# Designing a nanobody against a HalOD1 domain

The target is the HalOD1 output domain-containing protein from Halomicroarcula marina.

Target sequence: MATEDADAELSLPHPISGSWSPVTSPTVTLVETIAEAIGRETEAMPPLADAIDPDALDALLSRRYGENGDGLSVSFNYDGLRVTLDTDGYLYVQSRTGTDG

Starting nanobody, numbered sequentially: QVQLVESGGGLVQAGGSLRLSCAASGRTLSGRGVAWFRQAPGKEREFVAAVHGGGRAHYADSVKGRFTISRDNAKNTVFLQMNSLKPEDTAVYYCAAAGLDYVSPYDELYKYWGQGTQVTVSS

Predicted starting complex, target first:
């Protein structure tokens, strides 16, 4: 299925597991972690706002962080990546599972 | 830059225990993912264990239940406690640190590496 843009997307050769804390915003941590892992400047990263409202995501994760430890995991596509953040303070990133083949 | 030095390797009988240390200098390990890898002669380097900055750990299946990774951020050190050692655990063990607080079982995602410490388990 060749309906997607031909532009290069973000990718990781292998999945990573990272951490975030309430001292630093989850969305800033996410973008910095991905940029470092793939060897790209943070300024060259696609805007997270194109994928998800970063302020809303920060508010959701920070309010629930550690307080009940039991409830929330948010997954979304960020360019060519699949991202999951949870209220336990962890993030998971892998290349999107494609079916083009 | 982070400089990593492994210690605690040596010769041990099968069934014995060793504790490896990975001490960092220059920059702190606090806030970085850290992992241990090992490489036996003639084999590819393989993942052993990893620990997030906050202490959550991950293990290769071959070492689960026998090895424990931990960190002491005040001492800027990560440890690998190795119990119930087997001859197949014989390898050079390397400590590796990520650029930020992330871990992976794949060695190419780590930015800083130690020189390695030899572990030899005799039968």

All structures and binding effects here are computed predictions, not experimental measurements.

## CDR2 and the patch around target His14

Problem: Binder His52 hydrogen-bonds to target Ser17, while binder Tyr106 and Glu108 touch target His14. What happens on changing histidine 52 to phenylalanine, tyrosine 106 to serine and glutamate 108 to isoleucine?

Solution: The step is predicted to be beneficial and becomes the current lead. Phe52 covers target Ser17 through Ser19 and Tyr90, Ser106 hydrogen-bonds to target His14, and Ile108 reaches target Pro13. Broader nonpolar packing may explain the gain.

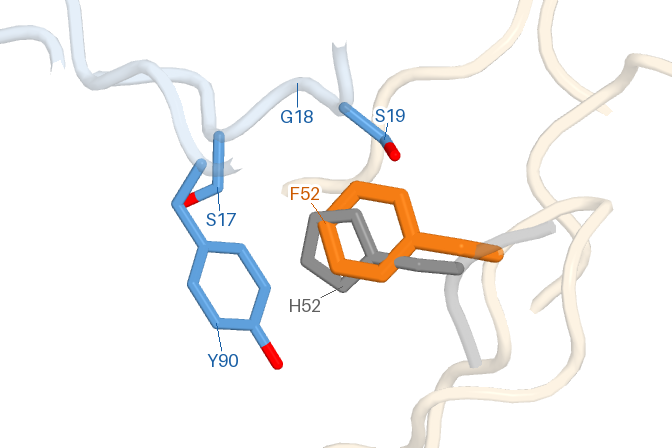
Histidine 52 to phenylalanine near target Ser17 and Tyr90, with old side chains gray, new ones orange and the target blue. Dashes in these pictures mark polar contacts in a single prediction; the text counts only contacts that most of the models share.

Problem: Binder Gly99 grazes target Glu36, Tyr102 rests on target Ile16, Thr33 and Ala37, and Ile108 meets target Pro13 and His14. How do glycine 99 to tyrosine, tyrosine 102 to leucine and isoleucine 108 to phenylalanine fare?

Solution: They are strongly disfavored by the calculation. Tyr99 and Phe108 add packing, but Leu102 keeps only target Thr33, probably being too small to replace the ring.

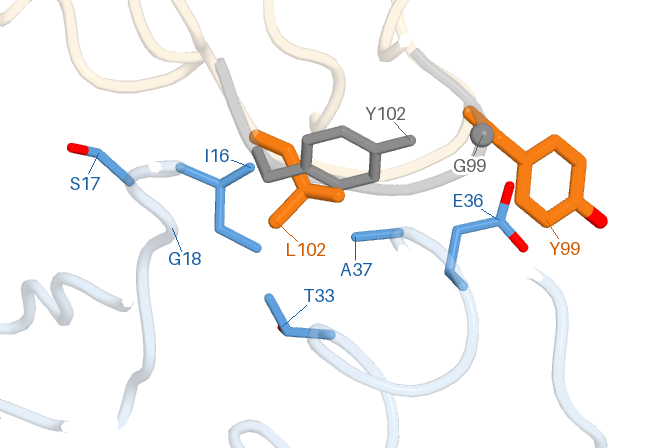
Tyrosine 102 to leucine and glycine 99 to tyrosine near target Thr33 and Glu36.

Problem: Binder Gly54 has no steady contact, and Leu109 lies against target Pro13, His14 and Ile16. What about glycine 54 to asparagine with leucine 109 to methionine?

Solution: The pair comes out ahead in the prediction and is carried forward. Asn54 only brushes target Ser19, while Met109 extends to target Ala37. Its long, flexible side chain may fit this largely nonpolar patch better.

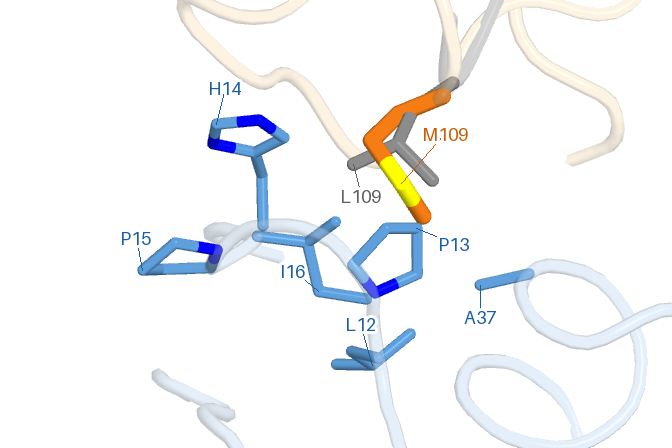
Leucine 109 to methionine near target Pro13, Ile16 and Ala37.

Problem: Binder Arg56 hydrogen-bonds to target Tyr90 and the Asp88 backbone, Leu100 touches target Glu32 and Glu36, and Met109 spans its patch. What follows from arginine 56 to leucine, leucine 100 to threonine and methionine 109 to leucine?

Solution: The predicted effect is severely deleterious. Thr100 meets target Thr33 and Glu36, Leu109 retains only target Pro13 and Ala37, and Leu56 cannot make arginine's hydrogen bonds. These losses apparently outweigh new hydrogen bonds elsewhere.

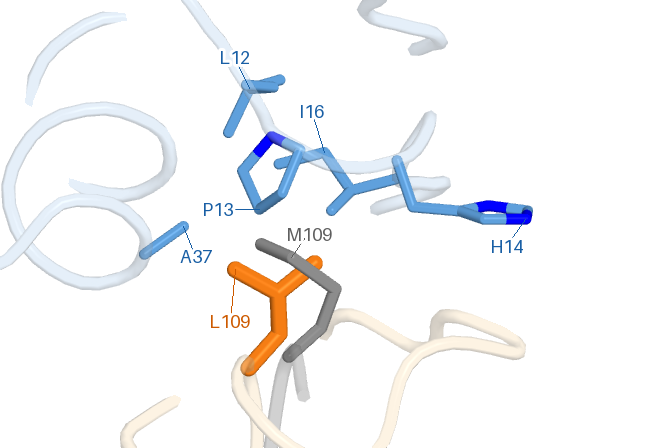
Methionine 109 to leucine near target Pro13, His14 and Ile16.

## The target strand from Ile16 to Ser19

Problem: Binder Phe52 covers this strand, and Tyr102 bridges target Ile16 and the helix carrying Thr33. What do phenylalanine 52 to serine and tyrosine 102 to leucine do?

Solution: This variant falls far behind in the prediction. No reliable binding arrangement emerges, plausibly because both rings are gone.

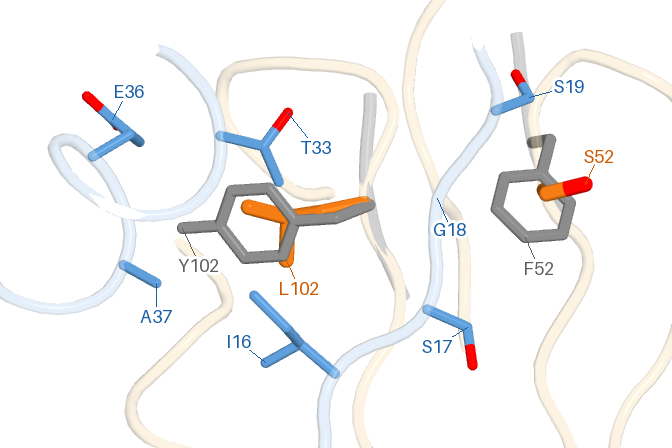
Tyrosine 102 to leucine and phenylalanine 52 to serine near target Ile16 through Ser19.

Problem: Binder Asn54 skims target Ser19, and Val103 pairs backbone to backbone with target Ser17. How does the design respond to asparagine 54 to aspartate and valine 103 to isoleucine?

Solution: The calculation favors the step, making it the current lead. Both positions keep their contacts, so the benefit may be indirect. Binder Arg56 gains hydrogen bonds to target Ser19 and the Gly89 backbone, and binder Tyr102 to target Glu36.

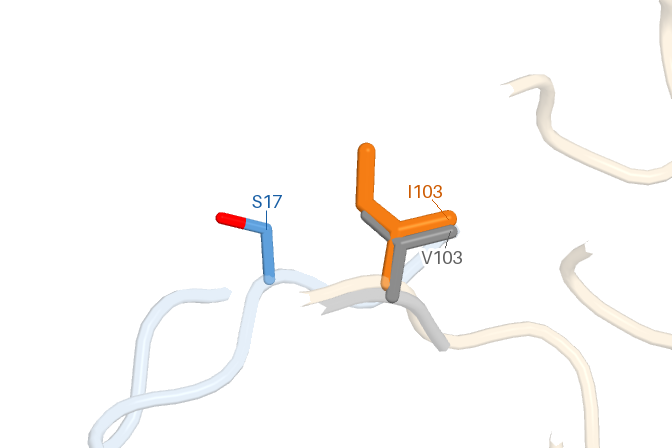
Valine 103 to isoleucine beside target Ser17.

Problem: Binder Phe52 lies along the target strand, and Tyr102 lies against target Glu36. What about phenylalanine 52 to aspartate with tyrosine 102 to arginine?

Solution: The pair is predicted to be very harmful, and the model finds no dependable placement. Charged groups are costly to bury and probably substitute poorly for these rings.

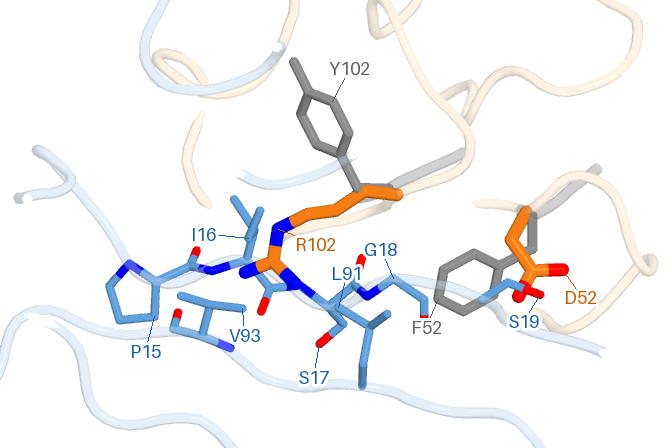
Tyrosine 102 to arginine and phenylalanine 52 to aspartate, overlaid on the earlier pose near target Ile16 through Ser19.

Problem: The backbones of binder Asp101 and Ile103 bond to target Ser19 and Ser17, and Ile108 touches target Pro13. What results from aspartate 101 to isoleucine, isoleucine 103 to threonine and isoleucine 108 to serine?

Solution: The variant comes out far behind in the prediction, with its position uncertain. Side chains may shape the loop even where the backbone does the bonding, though contacts cannot settle this.

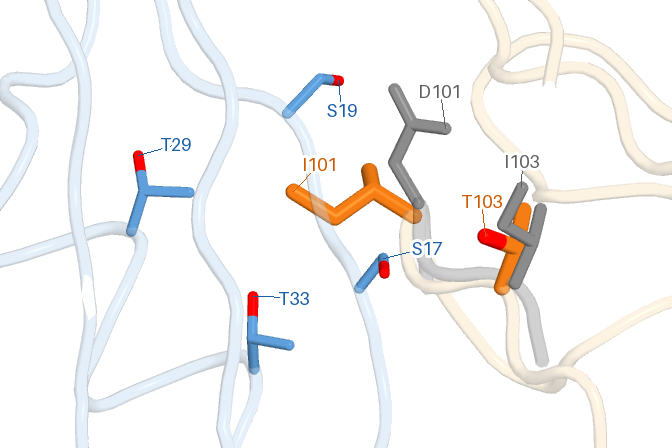
Aspartate 101 to isoleucine and isoleucine 103 to threonine near target Ser17 and Ser19.

Problem: Binder Tyr102 bonds to target Glu36, Ile103 to target Ser17, and Pro105 rests on target His14. How do tyrosine 102 to phenylalanine, isoleucine 103 to leucine and proline 105 to serine compare?

Solution: The calculation heavily disfavors them. The binder slides: Leu103 pairs with target Ser19, Phe102 leaves target Glu36, and Ser105 has no steady partner. Losing the tyrosine hydroxyl and proline's rigidity may let the loop slip.

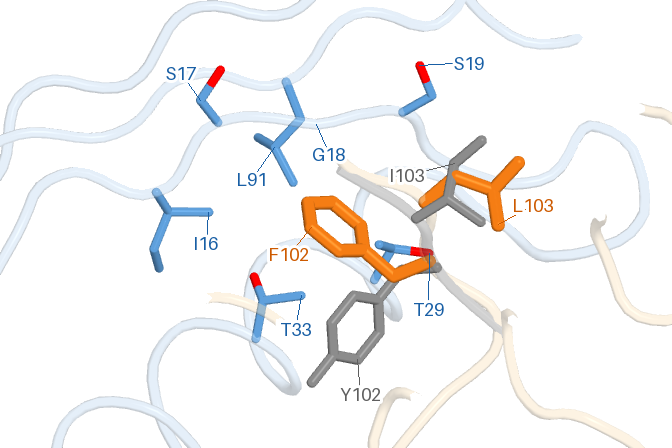
Tyrosine 102 to phenylalanine and isoleucine 103 to leucine near target Ser17 and Ser19, with the old binder overlaid on the new pose.

## CDR3 beside the target helix

Problem: Binder Leu100 leans on target Glu36, and Ile103 pairs with target Ser17. What happens with leucine 100 to phenylalanine and isoleucine 103 to arginine?

Solution: The step is predicted to be highly deleterious. It yields no trustworthy arrangement, so the cause is unclear, though added bulk could disturb the loop.

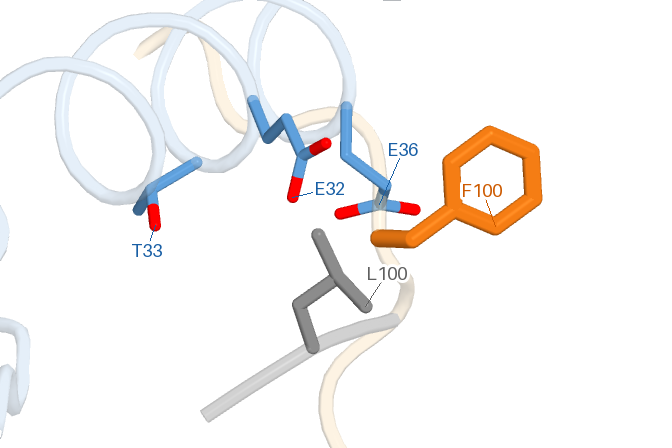
Leucine 100 to phenylalanine, overlaid on the earlier pose near target Glu32, Thr33 and Glu36.

Problem: Binder Phe52 and Asp101 meet the target strand, and Leu100 meets target Glu36. What about phenylalanine 52 to aspartate, leucine 100 to lysine and aspartate 101 to glutamine?

Solution: The prediction puts this far behind the current lead. The binder shifts, Asp52 and Gln101 hydrogen-bond to target Ser19, and Lys100 touches target Glu36 without a salt bridge. The new bonds seemingly cannot replace the ring's packing or binder Tyr102's lost bond to target Glu36.

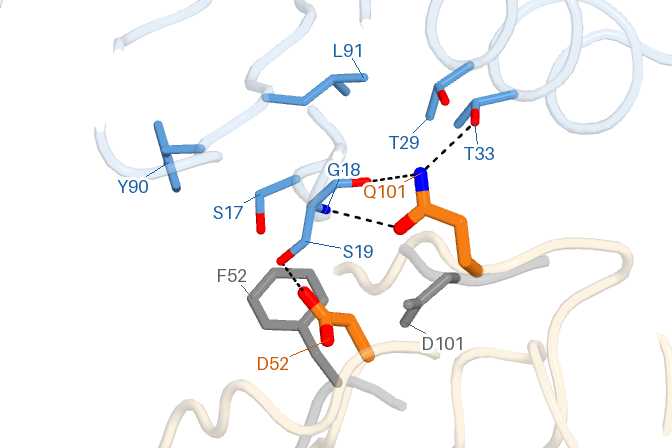
Phenylalanine 52 to aspartate and aspartate 101 to glutamine near target Ser19 and Thr33.

Problem: Binder Leu100 contacts target Glu36, and Ser106 contacts target His14. How do leucine 100 to phenylalanine and serine 106 to glycine fare?

Solution: They are predicted to be very harmful. Phe100 adds target Glu32 and Thr33, but Gly106 and Pro105 slacken their hold on target His14, and Tyr102 loses its hydrogen bond. Glycine may loosen the loop, or the ring may displace it.

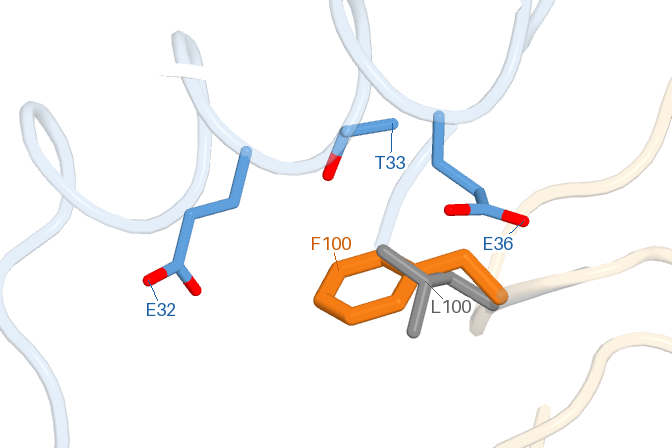
Leucine 100 to phenylalanine near target Glu32, Thr33 and Glu36.

Problem: Binder Tyr102 hydrogen-bonds to target Glu36, and Met109 covers target Pro13, His14 and Ile16. What follows from tyrosine 102 to phenylalanine with methionine 109 to glycine?

Solution: The calculation strongly disfavors the pair. Phe102 keeps the packing without the hydrogen bond, Gly109 loses contact, and binder Lys111 releases the target Glu36 backbone. Either change could be responsible.

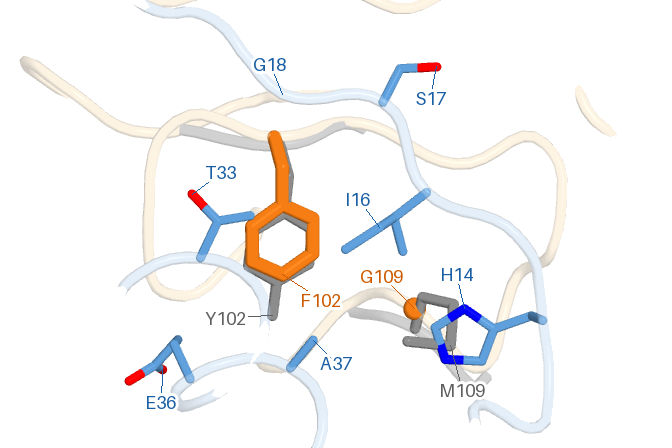
Tyrosine 102 to phenylalanine and methionine 109 to glycine near target Ile16 and Glu36.

Problem: Binder Leu100 touches target Glu36, and Asp101 pairs with target Ser19. What do leucine 100 to isoleucine and aspartate 101 to serine do?

Solution: A large deleterious effect is predicted. Ile100 adds target Thr33 and Ser101 bonds further to target Ser19, but binder Arg56 loses that serine and Tyr102 leaves target Glu36. The cost probably lies with these neighbors.

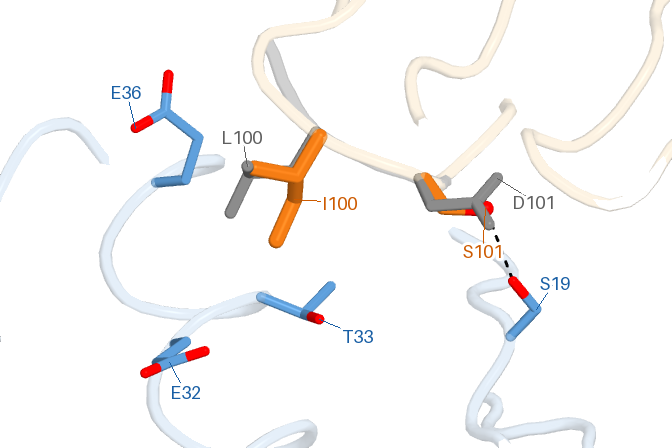
Leucine 100 to isoleucine and aspartate 101 to serine near target Ser19 and Thr33.

Problem: Binder Asp101 pairs with target Ser19, and Ser106 rests on target His14. What about aspartate 101 to glutamate and serine 106 to aspartate?

Solution: These come out far behind in the prediction. Glu101 presses against target Ser19 and Asp106 hydrogen-bonds to target His14, yet Tyr102 again leaves target Glu36 and Pro105 leaves target His14. The loop seems to sit less well.

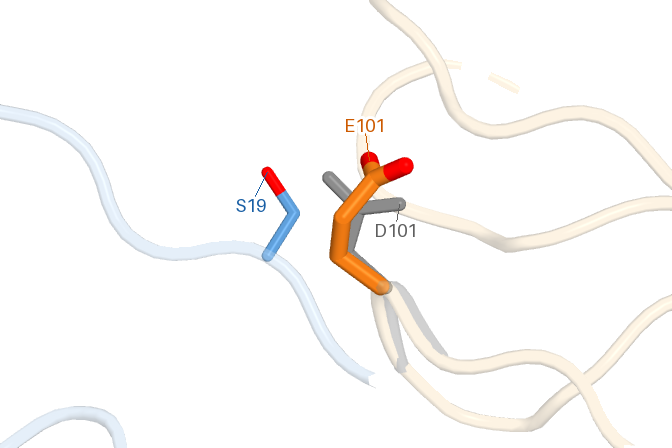
Aspartate 101 to glutamate beside target Ser19.

## CDR2 and the base of CDR3

Problem: Binder Arg56 bonds to target Ser19, Asp88 and Gly89, while Gly99 grazes target Glu36. What results from arginine 56 to histidine and glycine 99 to serine?

Solution: The step is sharply disfavored by the calculation. The binder relocates, with His56 at target Arg82 and Gly101, and Ser99 at target Asp53. Histidine may be too short to maintain arginine's network.

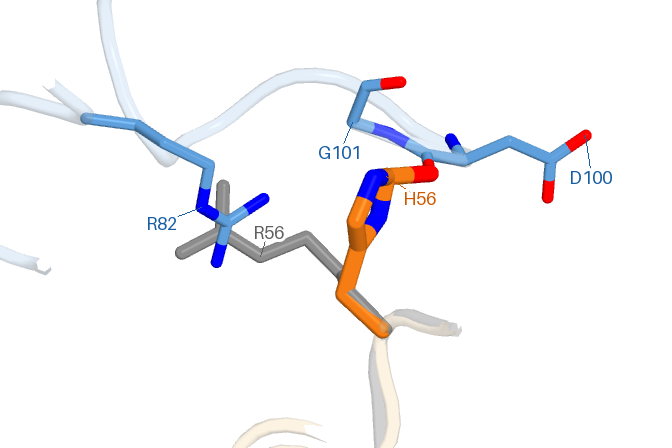
Arginine 56 to histidine near target Arg82 and Gly101, with the old binder overlaid on the new pose.

Problem: Binder Phe52 covers the target strand and Tyr90, and Gly99 sits near target Glu36. How do phenylalanine 52 to tyrosine and glycine 99 to threonine compare?

Solution: They are predicted to be very harmful, leaving no convincing placement. The added hydroxyl may not fit, or position 99 may need glycine's small size and flexibility.

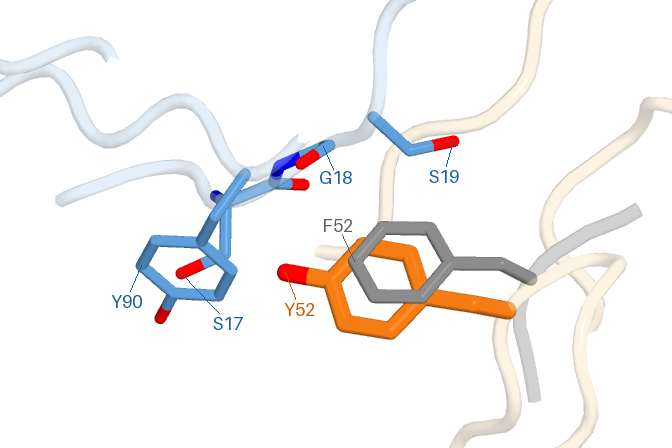
Phenylalanine 52 to tyrosine near target Ser17 and Tyr90.

## The whole interface

The best design comes from step 6 and carries Phe52, Asp54, Ile103, Ser106, Ile108 and Met109. It is far ahead of the start in the prediction, with a confidently modelled interface.

Final sequence: QVQLVESGGGLVQAGGSLRLSCAASGRTLSGRGVAWFRQAPGKEREFVAAVFGDGRAHYADSVKGRFTISRDNAKNTVFLQMNSLKPEDTAVYYCAAAGLDYISPSDIMYKYWGQGTQVTVSS

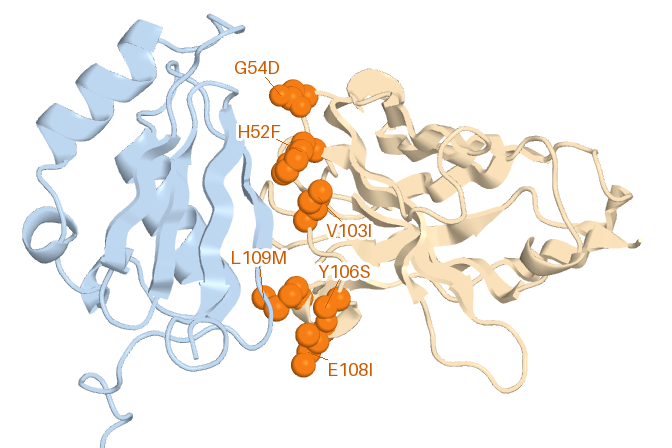
The final complex, with the target pale blue, the binder pale orange and changed side chains as orange spheres.

Because changes always came in groups, individual preferences remain inferences. In CDR2, the predictions favor phenylalanine at 52 over the target strand and arginine at 56 reaching the target backbone at Asp88 and Gly89. In CDR3, they favor Asp101 and Ile103 pairing with that strand, Tyr102 packing against the target helix and bonding to its Glu36, and Leu100 and a salt-bridging Lys111 alongside. Around target Pro13 and His14, they favor binder Pro105, small polar Ser104 and Ser106, and nonpolar Ile108 and Met109.

The predictions argue against small or charged replacements for the rings at 52 and 102, shortening Arg56 and enlarging Gly99. Above all, they discourage adding local contacts at the expense of the loop's existing fit.